# Side-chain swaps in a minibinder against a DUF3618 domain-containing protein

The site on this DUF3618 domain-containing protein is a long helix with a stripe of nonpolar residues, bordered by charges and ending in an acidic cluster. A binder has to cover the stripe without burying unpaired charges. All structures and outcomes here were computed rather than measured, so they may be mistaken.

Target: MTATETEEVVLELERLRRSVDVGFATTRGDLALLLQRADQTDKTLDEHETRIEALERTRWPLPSLAAATSCLALALTVWQSLGR

Starting binder, 77 residues in two helices: SHARRAAVAAYLAEAESIYMGEFRQYLKNKKLLEDLEKTAPDDLKKDVKALQKRSADEMKDLTKLYKSTAKKIEAAA

The predicted pose of the binder on its target:
Amino acid sequence: MTATETEEVVLELERLRRSVDVGFATTRGDLALLLQRADQTDKTLDEHETRIEALERTRWPLPSLAAATSCLALALTVWQSLGR
Amino acid sequence: SHARRAAVAAYLAEAESIYMGEFRQYLKNKKLLEDLEKTAPDDLKKDVKALQKRSADEMKDLTKLYKSTAKKIEAAA
Repeated sequence: MTATETEEVVLELERLRRSVDVGFATTRGDLALLLQRADQTDKTLDEHETRIEALERTRWPLPSLAAATSCLALALTVWQSLGR
Repeated sequence: SHARRAAVAAYLAEAESIYMGEFRQYLKNKKLLEDLEKTAPDDLKKDVKALQKRSADEMKDLTKLYKSTAKKIEAAA
């Protein structure tokens, strides 16, 4: 094997080493960042659900035309989705 | 709760995409390392085998991390 062929193998090995090291480190970071975003979204949704529950309780005795209209629209949408 | 389930599904899909992207790169590197081992001089075969082992060990650890991450995302639902 010539010195040039040995240098090519060394360069390819080093390229593969960097690919392995960078790839796994980057992927671990991406997963960690994703988990952080999921946790923040969960906290935001908890806050919104608390506010929605409070609004529903406050507005619970308010049967309105909008509520009746929404139910009718949903029924028509489901009926159309069934192919009727 | 519908918004919560939709957010969880989106995060699980993204986690799977990230993990599968690296798994495909691992398989590509595994094949390249196998090919390199065939052509490497005896002096370098030890180094090639060491990288093969490290890559496999890293992939195993990443799989554990992915499963743990997915479990935590599901628990957020």

Every swap was made in the binder, and each variant was built on and compared with the current lead, initially the starting design.

## Arg4Lys, Pro41Ala, Leu44Phe and Glu58Pro

This variant put lysine in place of Arg4, alanine in place of Pro41, phenylalanine in place of Leu44 and proline in place of Glu58. Arg4 had paired with the target's acidic cluster, Pro41 and Leu44 had covered target Val9, and Glu58 had paired with target Arg28. Predicted binding was far weaker, with no reliable pose. Proline may have disrupted the second helix, though no swap was isolated.

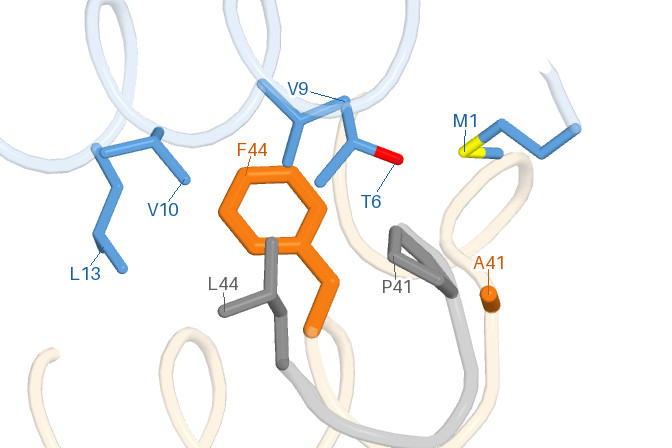
Leu44Phe and Pro41Ala overlaid on the earlier pose near target Met1, Val9 and Val10, with old side chains gray, new ones orange and target residues blue. Each close-up shows one of several predicted models, with close polar atoms joined by dashes; the discussion ignores those that don't recur across predictions.

## Ala15Tyr, Ile18Asn, Leu36Lys and Leu62Ser

Tyrosine went in place of Ala15, asparagine in place of Ile18, lysine in place of Leu36 and serine in place of Leu62. Ala15 had grazed the target, while the others had rested on its Leu31, Leu13 and Phe24, respectively. A large predicted loss followed, and the placement became uncertain. Making three nonpolar contacts polar plausibly weakened coverage of the stripe.

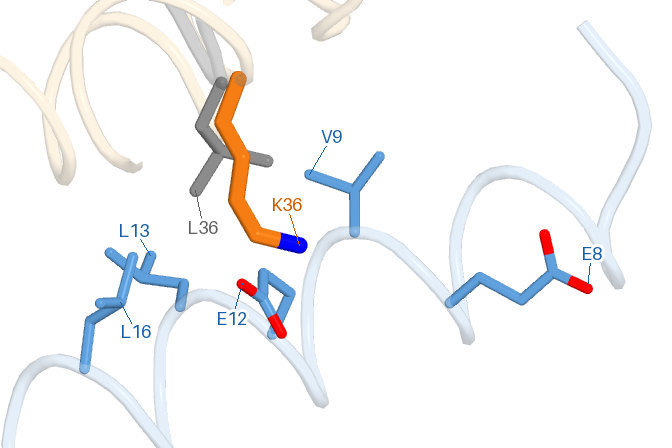
Leu36Lys overlaid on the earlier pose near target Val9, Glu12 and Leu13.

## Leu32Ala

Alanine was tried in place of Leu32, which had leaned on target Leu16. The variant outperformed in silico and became the current lead. Alanine kept that contact, suggesting that leucine's extra bulk was unnecessary at this edge.

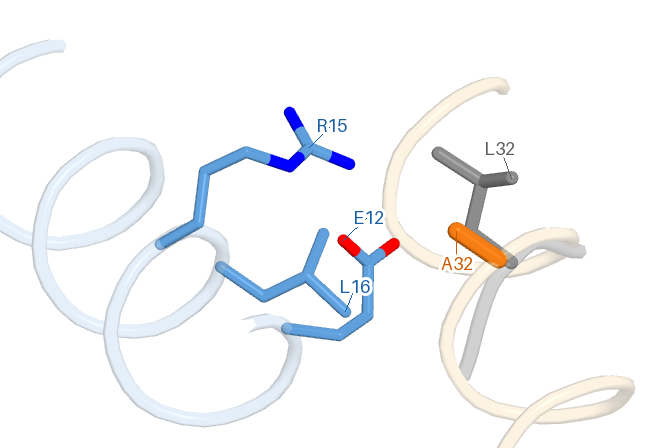
Leu32Ala beside target Glu12, Arg15 and Leu16.

## Ser1Ala

Alanine went in place of Ser1, which had only brushed target Glu49. This was expected to reduce affinity sharply. Alanine made no consistent target contact, and losing so faint an interaction does not explain the drop.

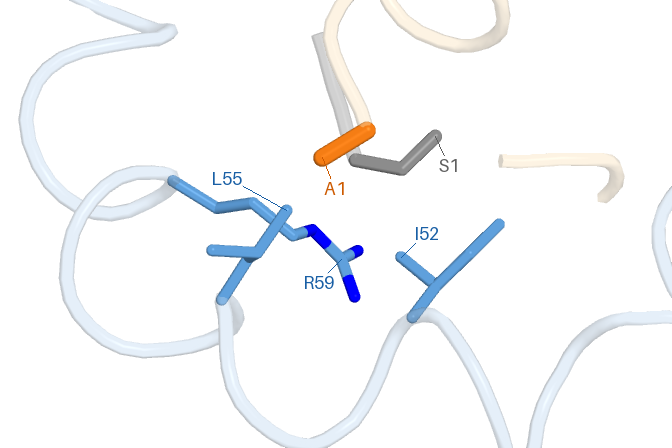
Ser1Ala with target Ile52, Leu55 and Arg59, the old binder overlaid on the new pose.

## Glu22Lys, Ala40Pro, Leu65Ile and Lys72Arg

The swaps were lysine in place of Glu22, proline in place of Ala40, isoleucine in place of Leu65 and arginine in place of Lys72. Glu22 had hydrogen-bonded to target Thr27, Ala40 had skimmed target Val9, and Leu65 and Lys72 had met target Leu31 and Leu35, respectively. The variant underperformed badly in silico. Without a dependable pose, the cause remained unclear.

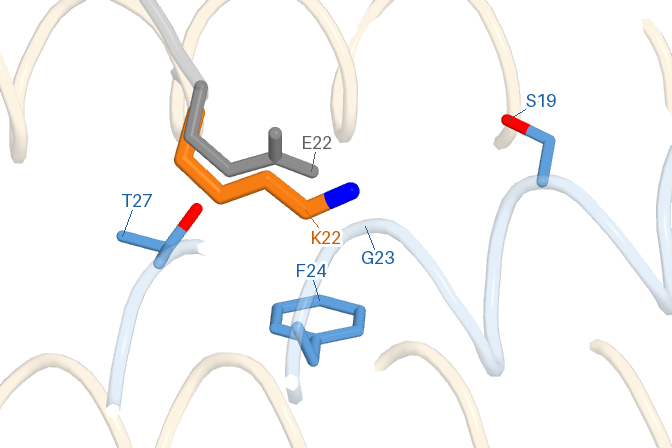
Glu22Lys near target Gly23, Phe24 and Thr27.

## Arg4Met, Tyr11Phe, Ile18Pro and Leu36Ile

Methionine went in place of Arg4, phenylalanine in place of Tyr11, proline in place of Ile18 and isoleucine in place of Leu36. Arg4 had formed three salt bridges, Tyr11 had hydrogen-bonded to target Thr41, and the other two had covered the stripe. Predicted binding was much weaker, and no convincing complex emerged. The missing charge and a mid-helix proline were both plausible causes.

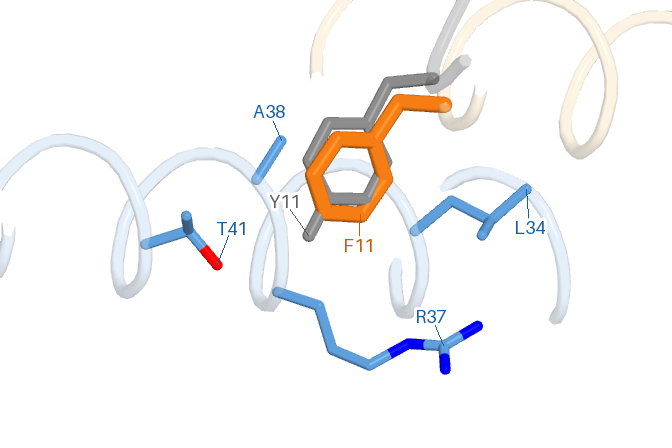
Tyr11Phe near target Leu34, Arg37, Ala38 and Thr41.

## Leu51Tyr

Tyrosine was put in place of Leu51, which had nestled against target Leu16, Arg17 and Val20. The result was a large predicted loss, with no trustworthy pose. The rigid, hydroxyl-tipped ring may have been too big for this space.

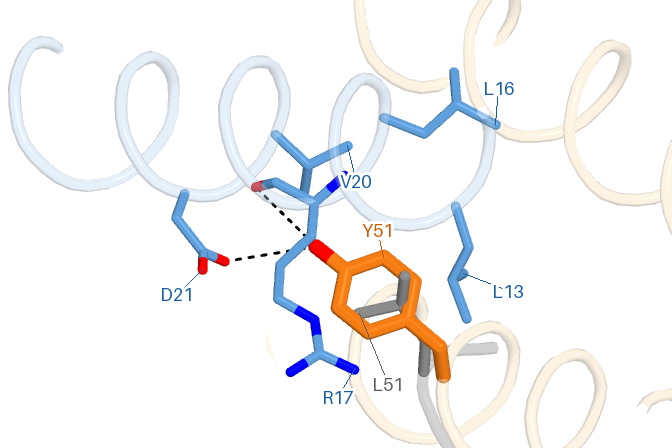
Leu51Tyr near target Leu16, Arg17 and Val20.

## Glu22Trp, Asp47Tyr, Arg54Trp and Glu58Leu

This variant had tryptophan in place of both Glu22 and Arg54, tyrosine in place of Asp47 and leucine in place of Glu58. Glu22 had hydrogen-bonded to target Thr27, Asp47 had grazed target Leu13, and Arg54 and Glu58 had paired with target Asp21 and Arg28, respectively. Predicted binding was weaker. Both tryptophans reached target Val20 and the tyrosine settled on target Leu13, but the hydrogen bond and both salt bridges vanished. The added nonpolar surface apparently did not compensate.

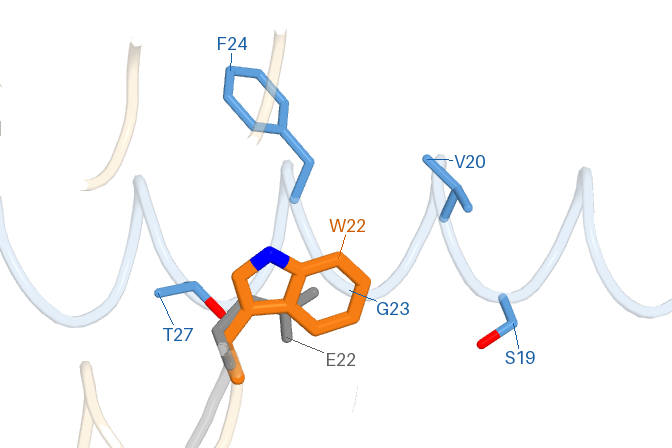
Glu22Trp beside target Val20, Gly23 and Thr27.

## Ala76Lys

Lysine went in place of Ala76, which had touched target Asp42. The swap was expected to enhance affinity and was carried forward. Lysine lay along target Ala38 and formed salt bridges with target Asp39 and Asp42. Its length and positive charge probably engaged acids that alanine could not pair with.

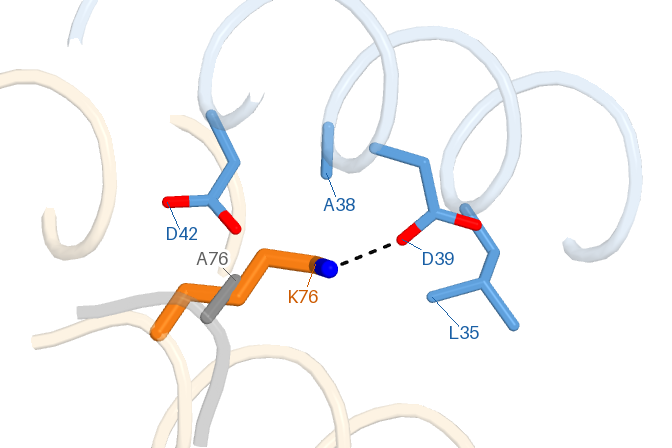
Ala76Lys beside target Ala38, Asp39 and Asp42.

## Phe23Tyr

Tyrosine was tried in place of Phe23, which had made no lasting target contact. Predicted binding was far weaker. Tyrosine also stayed clear of the target, so the contacts offered no explanation.

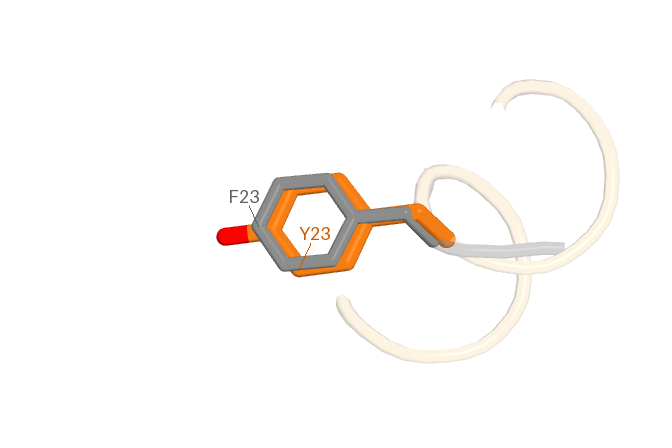
Phe23Tyr with the old binder overlaid on the new pose and no target residue close enough to draw.

## Ala32Gln

Glutamine went in place of Ala32, a neighbor of target Leu16. The variant underperformed in silico, even though glutamine kept that contact and added a hydrogen bond to target Arg15. Since alanine had also outperformed leucine, the position seemed to prefer a small side chain.

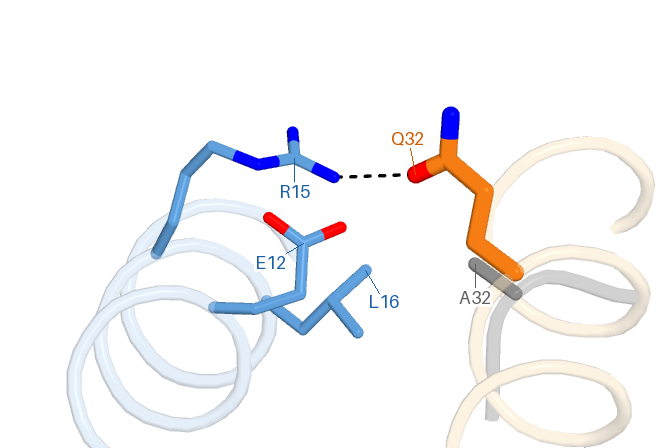
Ala32Gln beside target Glu12, Arg15 and Leu16.

## Tyr11Phe, Ala15Asp, Glu22Gln and Ala56Lys

The swaps were phenylalanine in place of Tyr11, aspartate in place of Ala15, glutamine in place of Glu22 and lysine in place of Ala56. Tyr11 and Glu22 had hydrogen-bonded to target Thr41 and Thr27, respectively; Ala15 had brushed target Leu31 and Leu34, and Ala56 had no regular contact. Together they gave a predicted gain, and all four entered the current lead.

Phe11 kept the ring's packing without the hydrogen bond, Gln22 retained glutamate's contacts, and Lys56 stayed off the target. Binder Asp15 and Ile73 now both pressed on target Leu34. Better coverage there, or removing a charge beside target Phe24, may have helped, but no single swap could be credited.

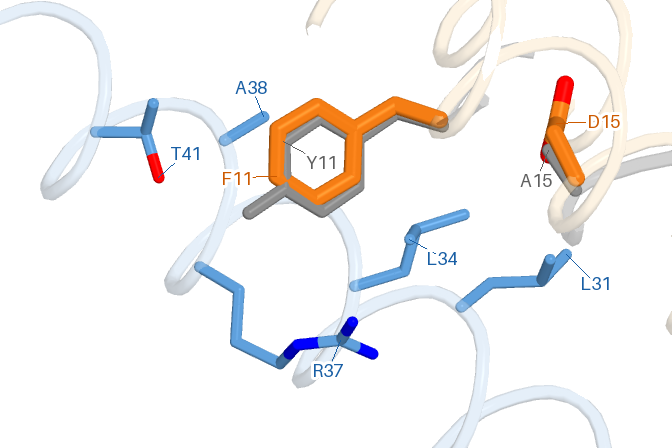
Tyr11Phe and Ala15Asp near target Leu31, Leu34, Ala38 and Thr41.

## Leu51Ile

Isoleucine went in place of Leu51, which had contacted target Leu16, Arg17 and Val20. Predicted binding was essentially unchanged, and leucine stayed. Isoleucine met target Leu13 and Arg17, suggesting that a similarly sized aliphatic group could fit where tyrosine apparently could not.

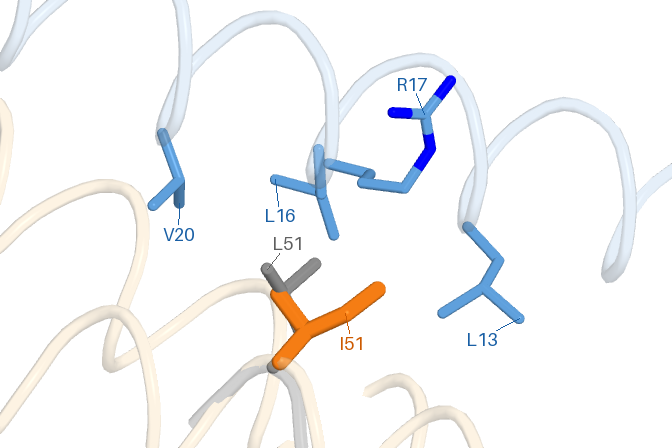
Leu51Ile among target Leu13, Leu16, Arg17 and Val20.

## Ser1Thr, Ala3Val, Glu58Trp and Lys76His

This variant put threonine in place of Ser1, valine in place of Ala3, tryptophan in place of Glu58 and histidine in place of Lys76. The first two had made little or no contact, whereas Glu58 had paired with target Arg28, and Lys76 with target Asp39 and Asp42. The set was expected to reduce affinity. Histidine offered hydrogen bonds instead of salt bridges. Tryptophan gave up the arginine pairing and lay on target Phe24, which lost contact with binder Gln22, Tyr26 and Met59. Either change could have contributed.

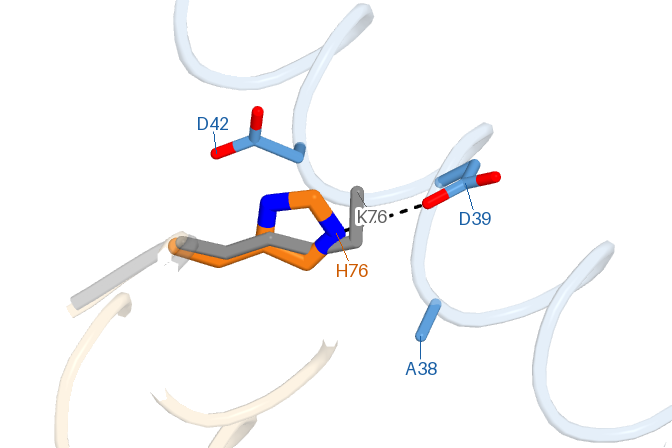
Lys76His beside target Ala38, Asp39 and Asp42.

## Leu33Arg

Arginine was put in place of Leu33, which had rested on target Leu16. A large predicted loss followed, with no credible pose. A charge was probably hard to accommodate against this nonpolar patch.

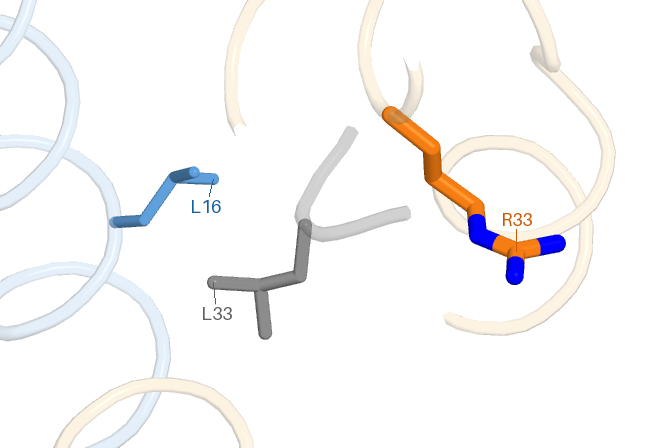
Leu33Arg overlaid on the earlier pose near target Leu16.

## Arg4Tyr, Glu14Trp, Leu36Glu and Pro41Val

Tyrosine went in place of Arg4, tryptophan in place of Glu14, glutamate in place of Leu36 and valine in place of Pro41. Arg4 had paired with the acidic cluster and Glu14 with target Arg37, while Leu36 and Pro41 had covered target Val9. The variant underperformed heavily in silico and could not be placed reliably. Removing salt bridges and introducing an acid near target Glu12 were both possible causes.

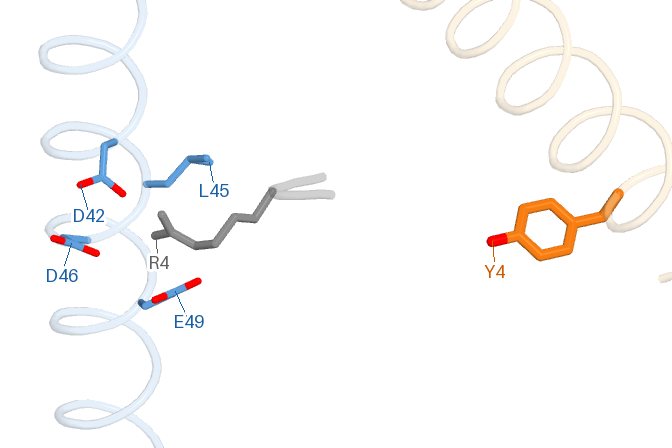
Arg4Tyr overlaid on the earlier pose near target Asp42, Leu45, Asp46 and Glu49.

## Thr39Arg, Leu51Val, Leu62Trp and Leu65Ala

The swaps were arginine in place of Thr39, valine in place of Leu51, tryptophan in place of Leu62 and alanine in place of Leu65. Thr39 had skimmed target Met1 and Val9, and the leucines had covered target Val20, Phe24 and Leu31, respectively. Predicted binding was much weaker. Tryptophan extended to target Leu31, which alanine hardly reached, and binder Gln22 lost its packing against target Gly23 and Thr27. Redistributing bulk may have spoiled the central fit.

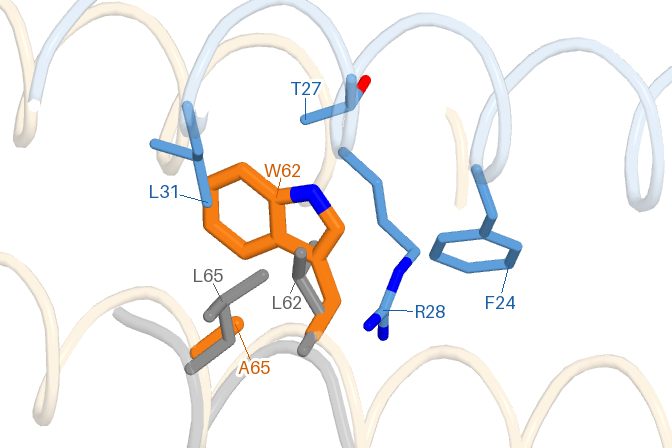
Leu62Trp and Leu65Ala near target Phe24, Thr27, Arg28 and Leu31.

## Asn29Leu, Val48Trp, Glu58Trp and Leu65Ile

Leucine went in place of Asn29, tryptophan in place of both Val48 and Glu58, and isoleucine in place of Leu65. Asn29 had hydrogen-bonded to target Ser19, Val48 had touched target Leu13, Glu58 had paired with target Arg28, and Leu65 had met target Arg28 and Leu31. The set was expected to reduce affinity greatly. Trp58 hydrogen-bonded to target Asp21, but both original polar links disappeared, and binder Ala32 and Leu33 left target Leu16. The larger side chains may have pried the surfaces apart.

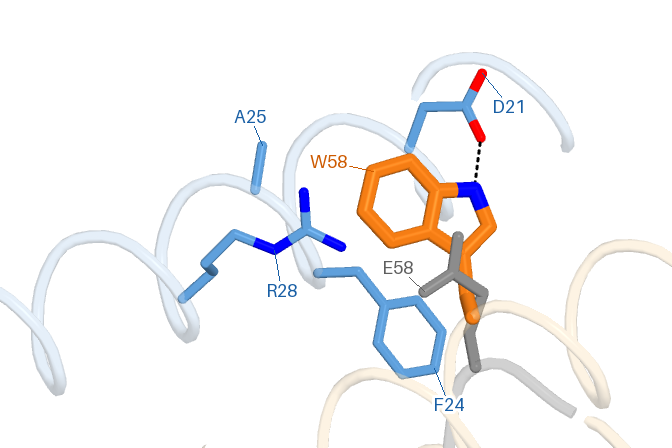
Glu58Trp beside target Asp21, Phe24 and Arg28.

## What the target wants from a binder

The best design carried Tyr11Phe, Ala15Asp, Glu22Gln, Leu32Ala, Ala56Lys and Ala76Lys. Its predicted binding was far stronger than the starting design's, with a confidently modelled interface.

Final binder: SHARRAAVAAFLAEDESIYMGQFRQYLKNKKALEDLEKTAPDDLKKDVKALQKRSKDEMKDLTKLYKSTAKKIEAKA

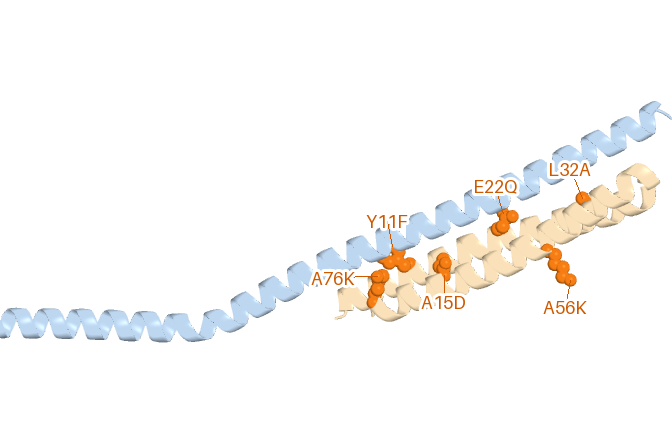
The final complex, with the target pale blue, the binder pale orange and side chains that differ from the start as orange spheres.

The predictions favor nonpolar coverage of the target stripe from Val9 to Leu34, supplied by binder Phe11, Ile18, Leu33, Leu36, Leu44, Leu51, Leu62 and Leu65. Single swaps supported a small residue at binder position 32, leucine over arginine at 33, and leucine or isoleucine at 51.

They also favor matched charges along the borders. Binder Lys76, facing target Asp39 and Asp42, had the clearest support. Evidence was less direct for binder Arg4 against target Asp42, Asp46 and Glu49, and for binder Glu14, Arg54 and Glu58 against target Arg37, Asp21 and Arg28, respectively. The same held for the hydrogen bonds from binder Gln22 and Asn29 to target Thr27 and Ser19.

The predictions argue against charges on the stripe and, from combined swaps only, against mid-helix prolines or trading salt bridges for bulky rings. They also favor keeping binder Ser1 and Phe23, where even small changes brought large, unexplained predicted losses.